Researcher: Which surface does this nanobody cover on the ribosomal processing cysteine protease Prp from Candidatus Mycoplasma haemohominis? Numbering is sequential along each chain.

Target: MIQIVARKDFLSVSGHAYAGTKGNDLVCAAVSVLVTGAAELWKNREEVFITKTVEKNKNLKKDANNEKNNLLREEKFTFLFRFRDSNLPLDLEYEYAFLRRYLRLVASQYPNNVSYSE

Starting nanobody: QVQLVETGGGLVQAGGSLRLSCAASGNTFSNYNMGWFRQAPGKQRELVAAITSKGYPFYADSVKGRFTISRDNTKGSVYLQMNSLKPEDTAVYYCAAAPSGSNVAEFSYWGRGTQVTVSS

Predicted structure:
């Protein structure tokens, strides 16, 4: 279950990247692309600080010898985007609004896998 | 490689102040994002404040207006001025460094921690 909390002054995306089937990996991949893309887009923005935590699974080291299954193993991740001021510059505010719209769309189509709250 | 040593913890009454200091060893300090984290017993470690390599500060909502993070790149030090302390601020405080030169931080270097206890 991926949990998204999107507020005016922060965005939190957390959860398991675990999938029982290949279809569930596509939902995790869609959220991951949106979140890591936003992190890359904003990495030099003075108005946002991004904390990235990925819990290393001990099995990732052993599963590196079985490369096919590494993406299907348990990983816990947290991205926290924290904005310096509640009033964002207009370009950043626009980009953040688009990100929230895309995340909400994914959550609406996969409600058993992704939750979105404000 | 960075080694981090926190000082300035202690016991203080509610409403009081403390200043935490973190001395960083290594010649790349100015390219690090620095953070103060805290962990109360039985709770998850949480980011309290961060300061980017360019000097921009960020704060958790629970400490905004009360805590101030700062850095001195000449001394290789980061500070946390904690004012208007509350019993819920009681925790072990950790200095941390992220070796990235961007605002995306994976904190990989950690100090030993310093205890802050706020009595009611």
């Amino acid at each position: 279950m991926i949990q998204i909390v999107a507020r005016k002054d922060f965005l939190s995306v957390s959860g398991h990247a675990y999938a029982g089937t290949k279809g569930n990996d596509l939902v995790c991949a869609a959220v991951s692309v949106l979140v890591t893309g936003a992190a890359e887009l904003w990495k030099n923005r003075e108005e946002v600080f991004i904390t990235k935590t990925v819990e290393k699974n001990k099995n990732l080291k052993k599963d590196a010898n079985n490369e096919k299954n590494n993406l299907l193993r348990e990983e816990k991740f947290t991205f926290l985007f924290r904005f310096r001021d509640s009033n964002l510059p207009l370009d950043l505010e626009y980009e953040y609004a688009f990100l929230r719209r895309y995340l909400r769309l994914v959550a609406s189509q996969y409600p058993n896998n992704v939750s979105y709250s404000e | 490689q960075v080694q981090l040593v926190e000082t300035g913890g202690g016991l203080v009454q509610a409403g009081g102040s403390l200043r935490l200091s973190c001395a960083a060893s290594g010649n790349t300090f100015s390219n690090y994002n620095m953070g103060w984290f805290r962990q109360a017993p039985g709770k998850q470690r949480e980011l309290v404040a961060a300061i980017t390599s360019k000097g921009y500060p960020f704060y958790a909502d629970s400490v905004k207006g009360r805590f101030t993070i700062s850095r001195d790149n000449t001394k290789g030090s980061v500070y946390l001025q904690m004012n208007s302390l509350k019993p819920e601020d009681t925790a072990v405080y950790y200095c941390a460094a992220a070796p990235s030169g961007s605002n995306v931080a994976e904190f990989s270097y950690w100090g030993r921690g310093t205890q802050v206890t706020v009595s009611s």

Modeller: It covers a strand around target F49, plus nearby helix and loop residues. Binder N33, L47, A50, T52, F58 and F107 gather around F49, while CDR3 pairs with the backbone of target I50 and K52. All structures and binding effects here are computed, not observed.

Researcher: Are N33S, P57A and A105Q together neutral for binding?

Modeller: No, they are predicted to be detrimental. Binder N33 and A105 both touched target F49, and P57 grazed R84. The mutant has no reliable placement, so the cause is unclear.

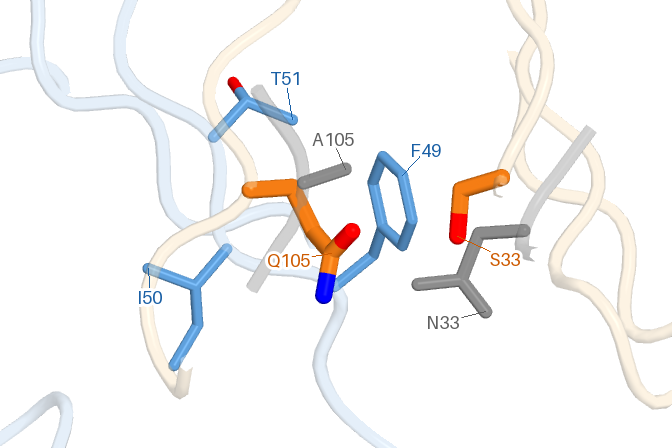
A105Q and N33S near target F49, I50 and T51, with old side chains gray, new ones orange and target residues blue. In every panel, a dashed line is a polar contact in that particular model; only those that persist from model to model count as bonds in the text.

Researcher: Does A105Q with S108A leave binding intact?

Modeller: No, it impairs predicted binding. Binder A105 paired with the target strand, while S108 had no lasting contact. The pose is again uncertain, so the starting design remains the reference.

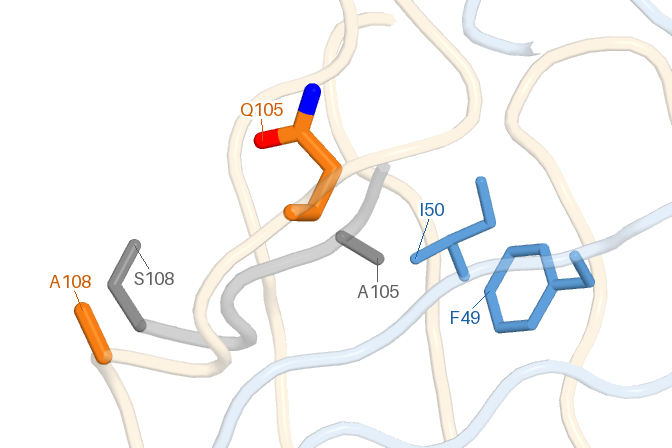
A105Q and S108A with target F49 and I50.

Researcher: What's the verdict on Y56I, S102G and A105Q?

Modeller: Favorable: stronger predicted binding, making this the reference. Binder Q105 keeps the backbone pairing and lies against target F49, I50 and T51. I56 still touches target E46, without tyrosine's hydrogen bond, and G102 gives up K43. Binder N103 trades some backbone bonds for a hydrogen bond to target E40. Since A105Q also appears in both weaker mutants, context seems to matter.

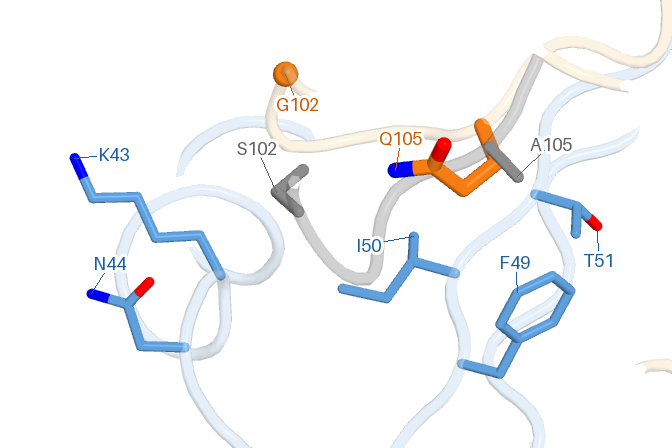
A105Q and S102G near target K43, F49, I50 and T51.

Researcher: What's the likely effect of T52I, N103I and F107R?

Modeller: Likely no real change, so the reference stays. The pose shifts: binder I103 loses the bond to target E40 and pairs with I50 and K52 instead. I52 adds target E46, while R107 loses phenylalanine's contacts with F49 and T51. Gains and losses may cancel.

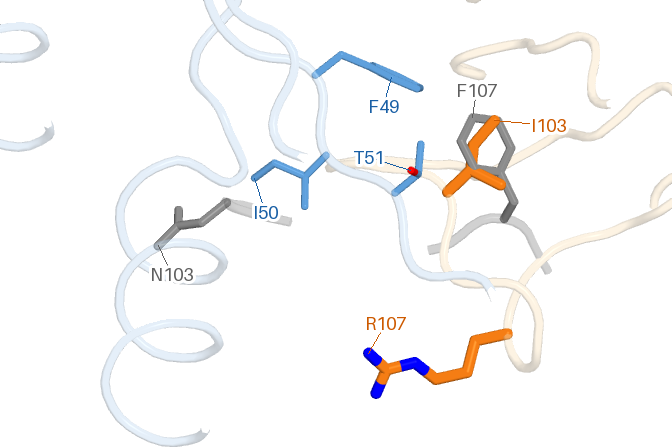
N103I and F107R overlaid near target F49, I50 and T51.

Researcher: How do F58I and Y59R affect the favourability of binding?

Modeller: It drops sharply in the prediction, with no dependable pose. Binder F58, in CDR2, nestled among target E47, V48, F49, R82, F83 and R84, whereas Y59 only brushed R82. Isoleucine may fill that space poorly, and arginine could repel R82.

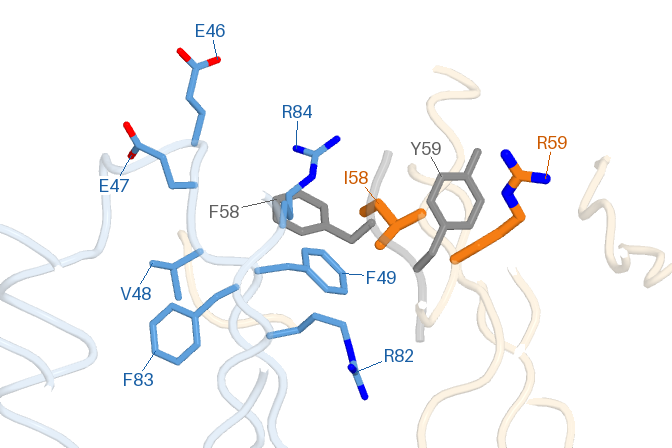
F58I and Y59R beside target E46 to F49 and R82 to R84.

Researcher: Is binding worse or better with I56L and F58L?

Modeller: Much worse, as modelled, and the placement is uncertain. Binder I56 rested against target E46. Both positions stay hydrophobic, so the neighbouring site may need the flat ring of F58, though I56L could contribute.

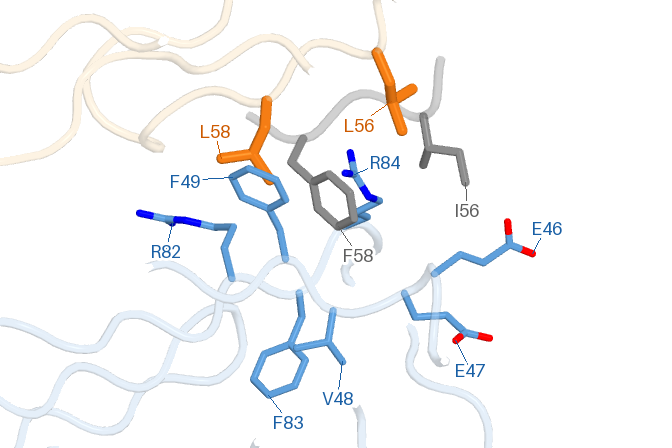
F58L and I56L beside target E46 to F49 and R82 to R84.

Researcher: Are N33R, V104Y and F107R a neutral combination?

Modeller: No, they are predicted to be very detrimental, leaving no trustworthy pose. Binder V104 sat among target I50, T51, K52 and F79, where tyrosine may be too bulky. The arginines also replace neutral neighbours of target F49.

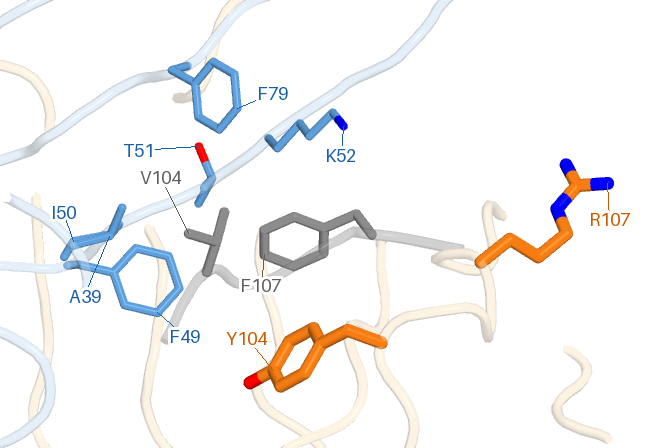
V104Y and F107R overlaid near target A39, F49 to K52 and F79.

Researcher: Do N33D and I56K leave binding intact?

Modeller: No, predicted binding suffers badly. Binder K56 could in principle pair with target E46, but no convincing pose supports that. Burying aspartate where binder N33 met target F49 may be costly.

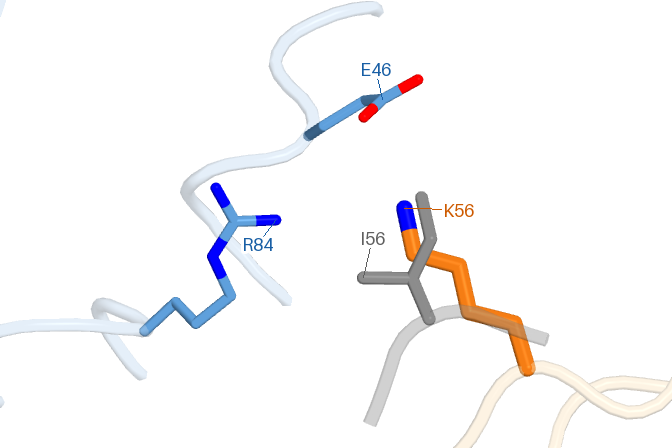
I56K near target E46 and R84.

Researcher: What's the verdict on N31L, G101P and G102S?

Modeller: Very unfavorable: much weaker predicted binding and an unresolved pose. None of these binder positions held a steady contact, so contacts don't explain it. Replacing the glycines may restrict the shapes CDR3 can adopt.

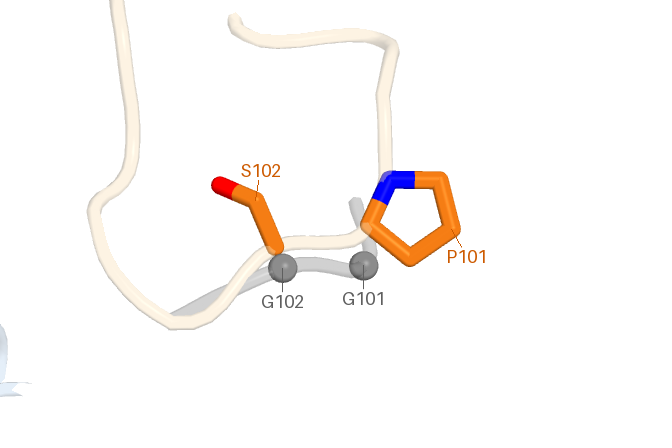
G102S and G101P, with no target residue close enough to draw.

Researcher: What's the likely effect of F58H and V104S?

Modeller: Likely a large loss, without a reliable placement. Binder F58 and V104 supplied nonpolar contact around target F49 and F79, respectively. Smaller, more polar side chains probably cover those patches less well.

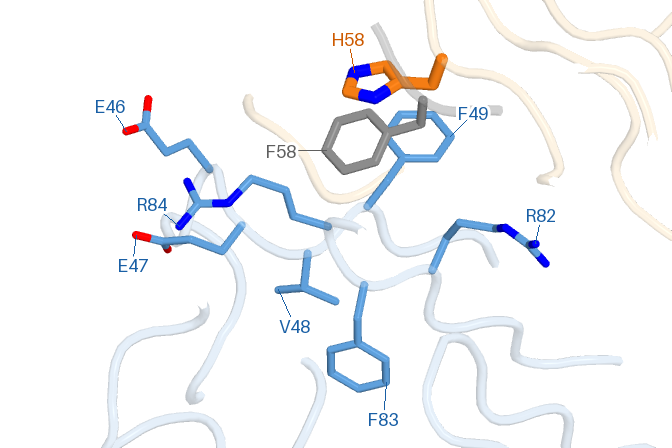
F58H beside target E46 to F49 and R82 to R84.

Researcher: How is binding favourability affected by P57A and S108A?

Modeller: It is predicted to rise, and this becomes the reference. Binder A57 skims target R84 as proline did, and position 108 still has no lasting contact. Framework Q44 gains a hydrogen bond and packing with target K76, so the benefit may be indirect.

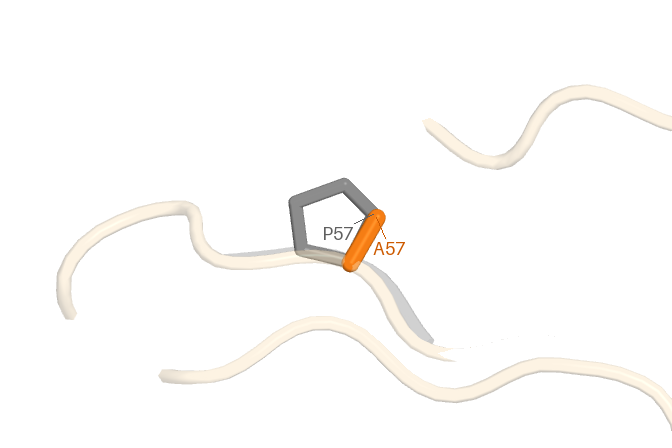
P57A, with no target residue close enough to draw.

Researcher: Worse or better with N33L, I56T and F58Y?

Modeller: Far worse in the prediction, with the pose in doubt. Binder N33 touched target F49, and I56 met E46 and R84. Tyrosine keeps the ring at 58, but its hydroxyl may not fit; the other substitutions could equally be responsible.

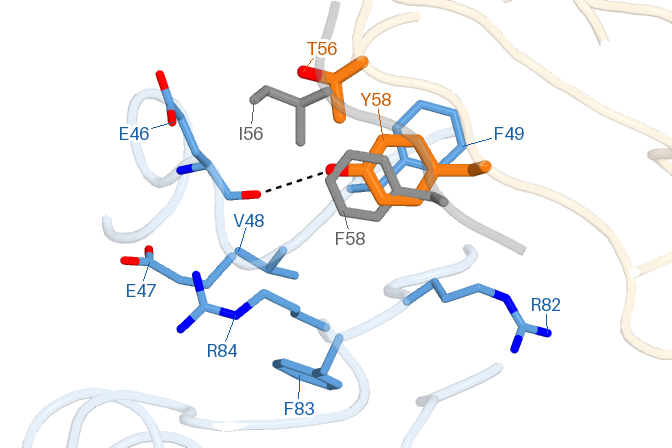
F58Y and I56T beside target E46 to F49 and R82 to R84.

Researcher: Is N33R with Y59F neutral?

Modeller: No, it is expected to be highly detrimental, and no clear pose emerges. Binder Y59 hardly reached target R82, so suspicion falls on the long, charged arginine replacing N33 beside target F49.

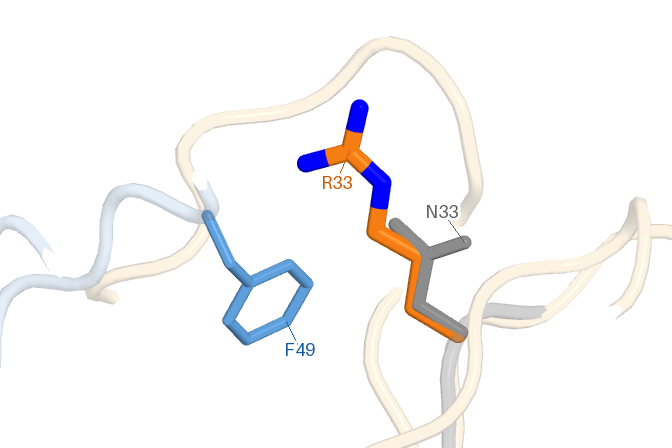
N33R overlaid near target F49.

Researcher: Does binding survive I56Y, A57P and Q105E intact?

Modeller: No, predicted binding is severely impaired. Binder E105 forms a salt bridge with target R82 but loses F49 and the backbone bond to K52. Y56 keeps only target R84, and P57 loses its faint contact. As the pose shifts, binder L47 and A50 leave F49 too, which the salt bridge apparently cannot offset.

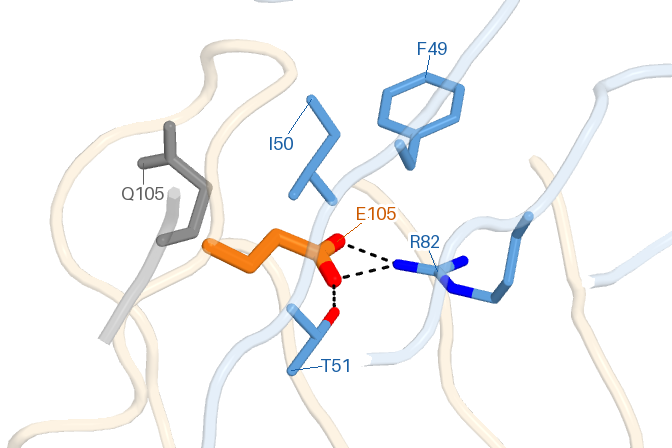
Q105E near target F49, I50, T51 and R82.

Researcher: What's the verdict on Q105Y and E106F?

Modeller: Unfavorable: weaker predicted binding. Binder Y105 preserves the strand pairing and F49 contact, and F106 adds target V54 to K52. However, binder L47 loses target F49 and F58 loses F83, suggesting that the added rings disturb the fit elsewhere.

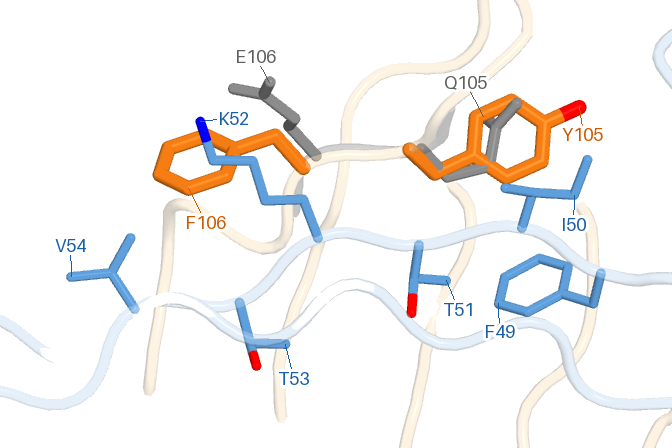
Q105Y and E106F along target F49 to V54.

Researcher: What's the likely effect of T52I and F107L?

Modeller: Likely a large loss. Binder I52 still meets target F49, but L107 only grazes T51, K52 and T53, where phenylalanine lay against F49 and T51. Binder N33 also leaves F49. Reduced coverage there is a plausible cause, although the earlier mutant containing F107R held level in a shifted pose.

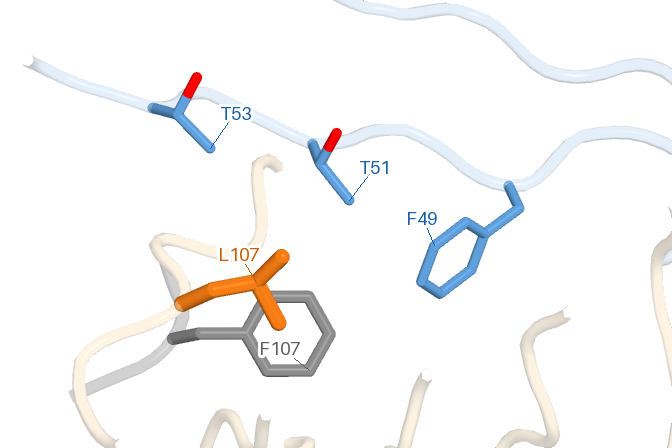
F107L near target F49, T51 and T53.

Researcher: What happens to binding favourability with A50Y and Y59W?

Modeller: It falls steeply in the prediction, and the placement is unreliable. Binder A50 sat directly against target F49, probably leaving no room for tyrosine. Tryptophan also adds bulk at 59, near target R82.

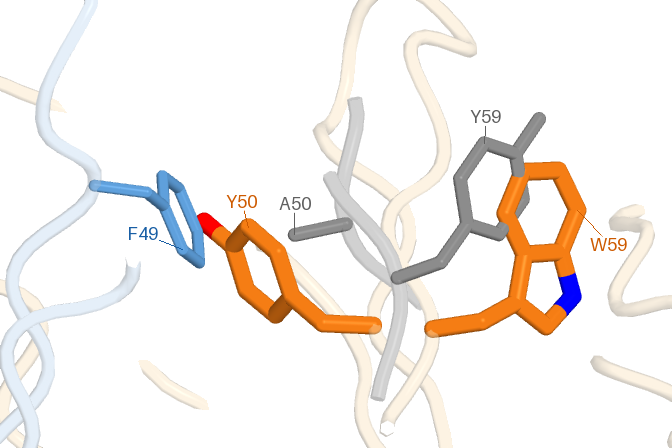
A50Y and Y59W with target F49.

Researcher: Is binding worse or better with N33E, Q105F and F107Y?

Modeller: Predicted to be much worse, with no settled pose. All these binder positions touched target F49, so added charge and bulk may crowd that ring.

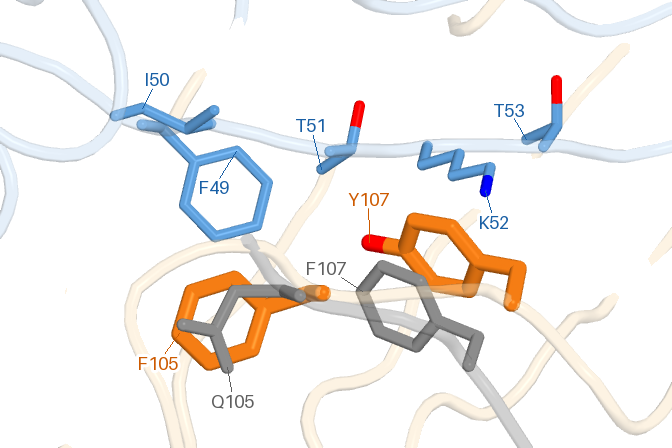
Q105F and F107Y along target F49 to T53.

Researcher: Are N33S and V104I neutral together?

Modeller: No, they are predicted to be beneficial, giving a new reference. Binder S33 keeps target F49, while I104 retains valine's contacts and adds A39. Binder Q105 gains a backbone hydrogen bond to target T51, and F107 pairs with the backbone of K52 and touches T53. Slightly more hydrophobic bulk may seat CDR3 better, though neither substitution is isolated.

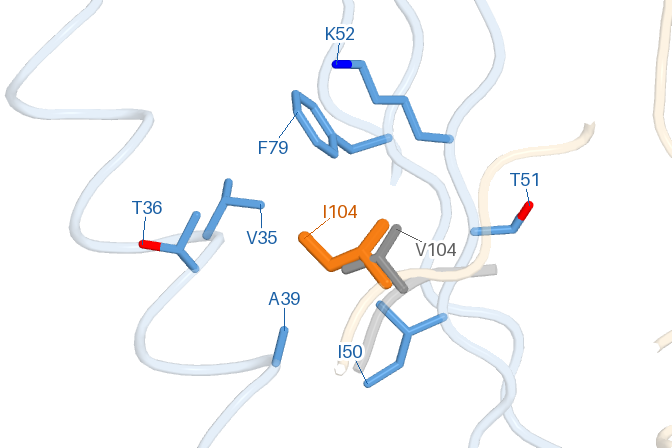
V104I among target V35, T36, A39, I50 to K52 and F79.

Researcher: Which design comes out best overall?

Modeller: That one, carrying N33S, Y56I, P57A, S102G, V104I, A105Q and S108A. Its interface is confidently modelled, and its predicted binding is far better than at the start.

Final nanobody: QVQLVETGGGLVQAGGSLRLSCAASGNTFSNYSMGWFRQAPGKQRELVAAITSKGIAFYADSVKGRFTISRDNTKGSVYLQMNSLKPEDTAVYYCAAAPSGGNIQEFAYWGRGTQVTVSS

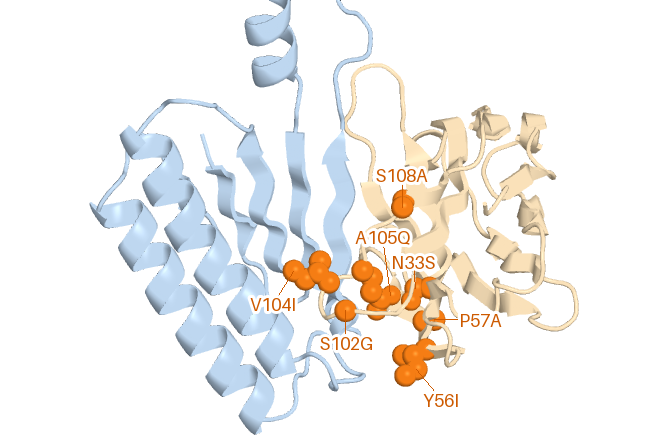
The final complex, with the target pale blue, the binder pale orange and changed side chains as orange spheres.

Researcher: What does this target want from a binder?

Modeller: The predictions favor enclosing target F49 with compact residues at binder 33, 50 and 52, alongside L47 and F107. They favor phenylalanine at 58, between target F49 and R82 to R84, with isoleucine at 56. In CDR3, they favor N103 bonding to target E40, a branched hydrophobic residue at 104 reaching A39 and F79, and backbone pairing with I50 and K52 through Q105 and F107.

They disfavor mutants that replace F58, put charge or bulk at 33, enlarge A50, place a ring at 104 or 105, or remove the glycines at 101 and 102. These preferences all come from combined substitutions, so they depend on context.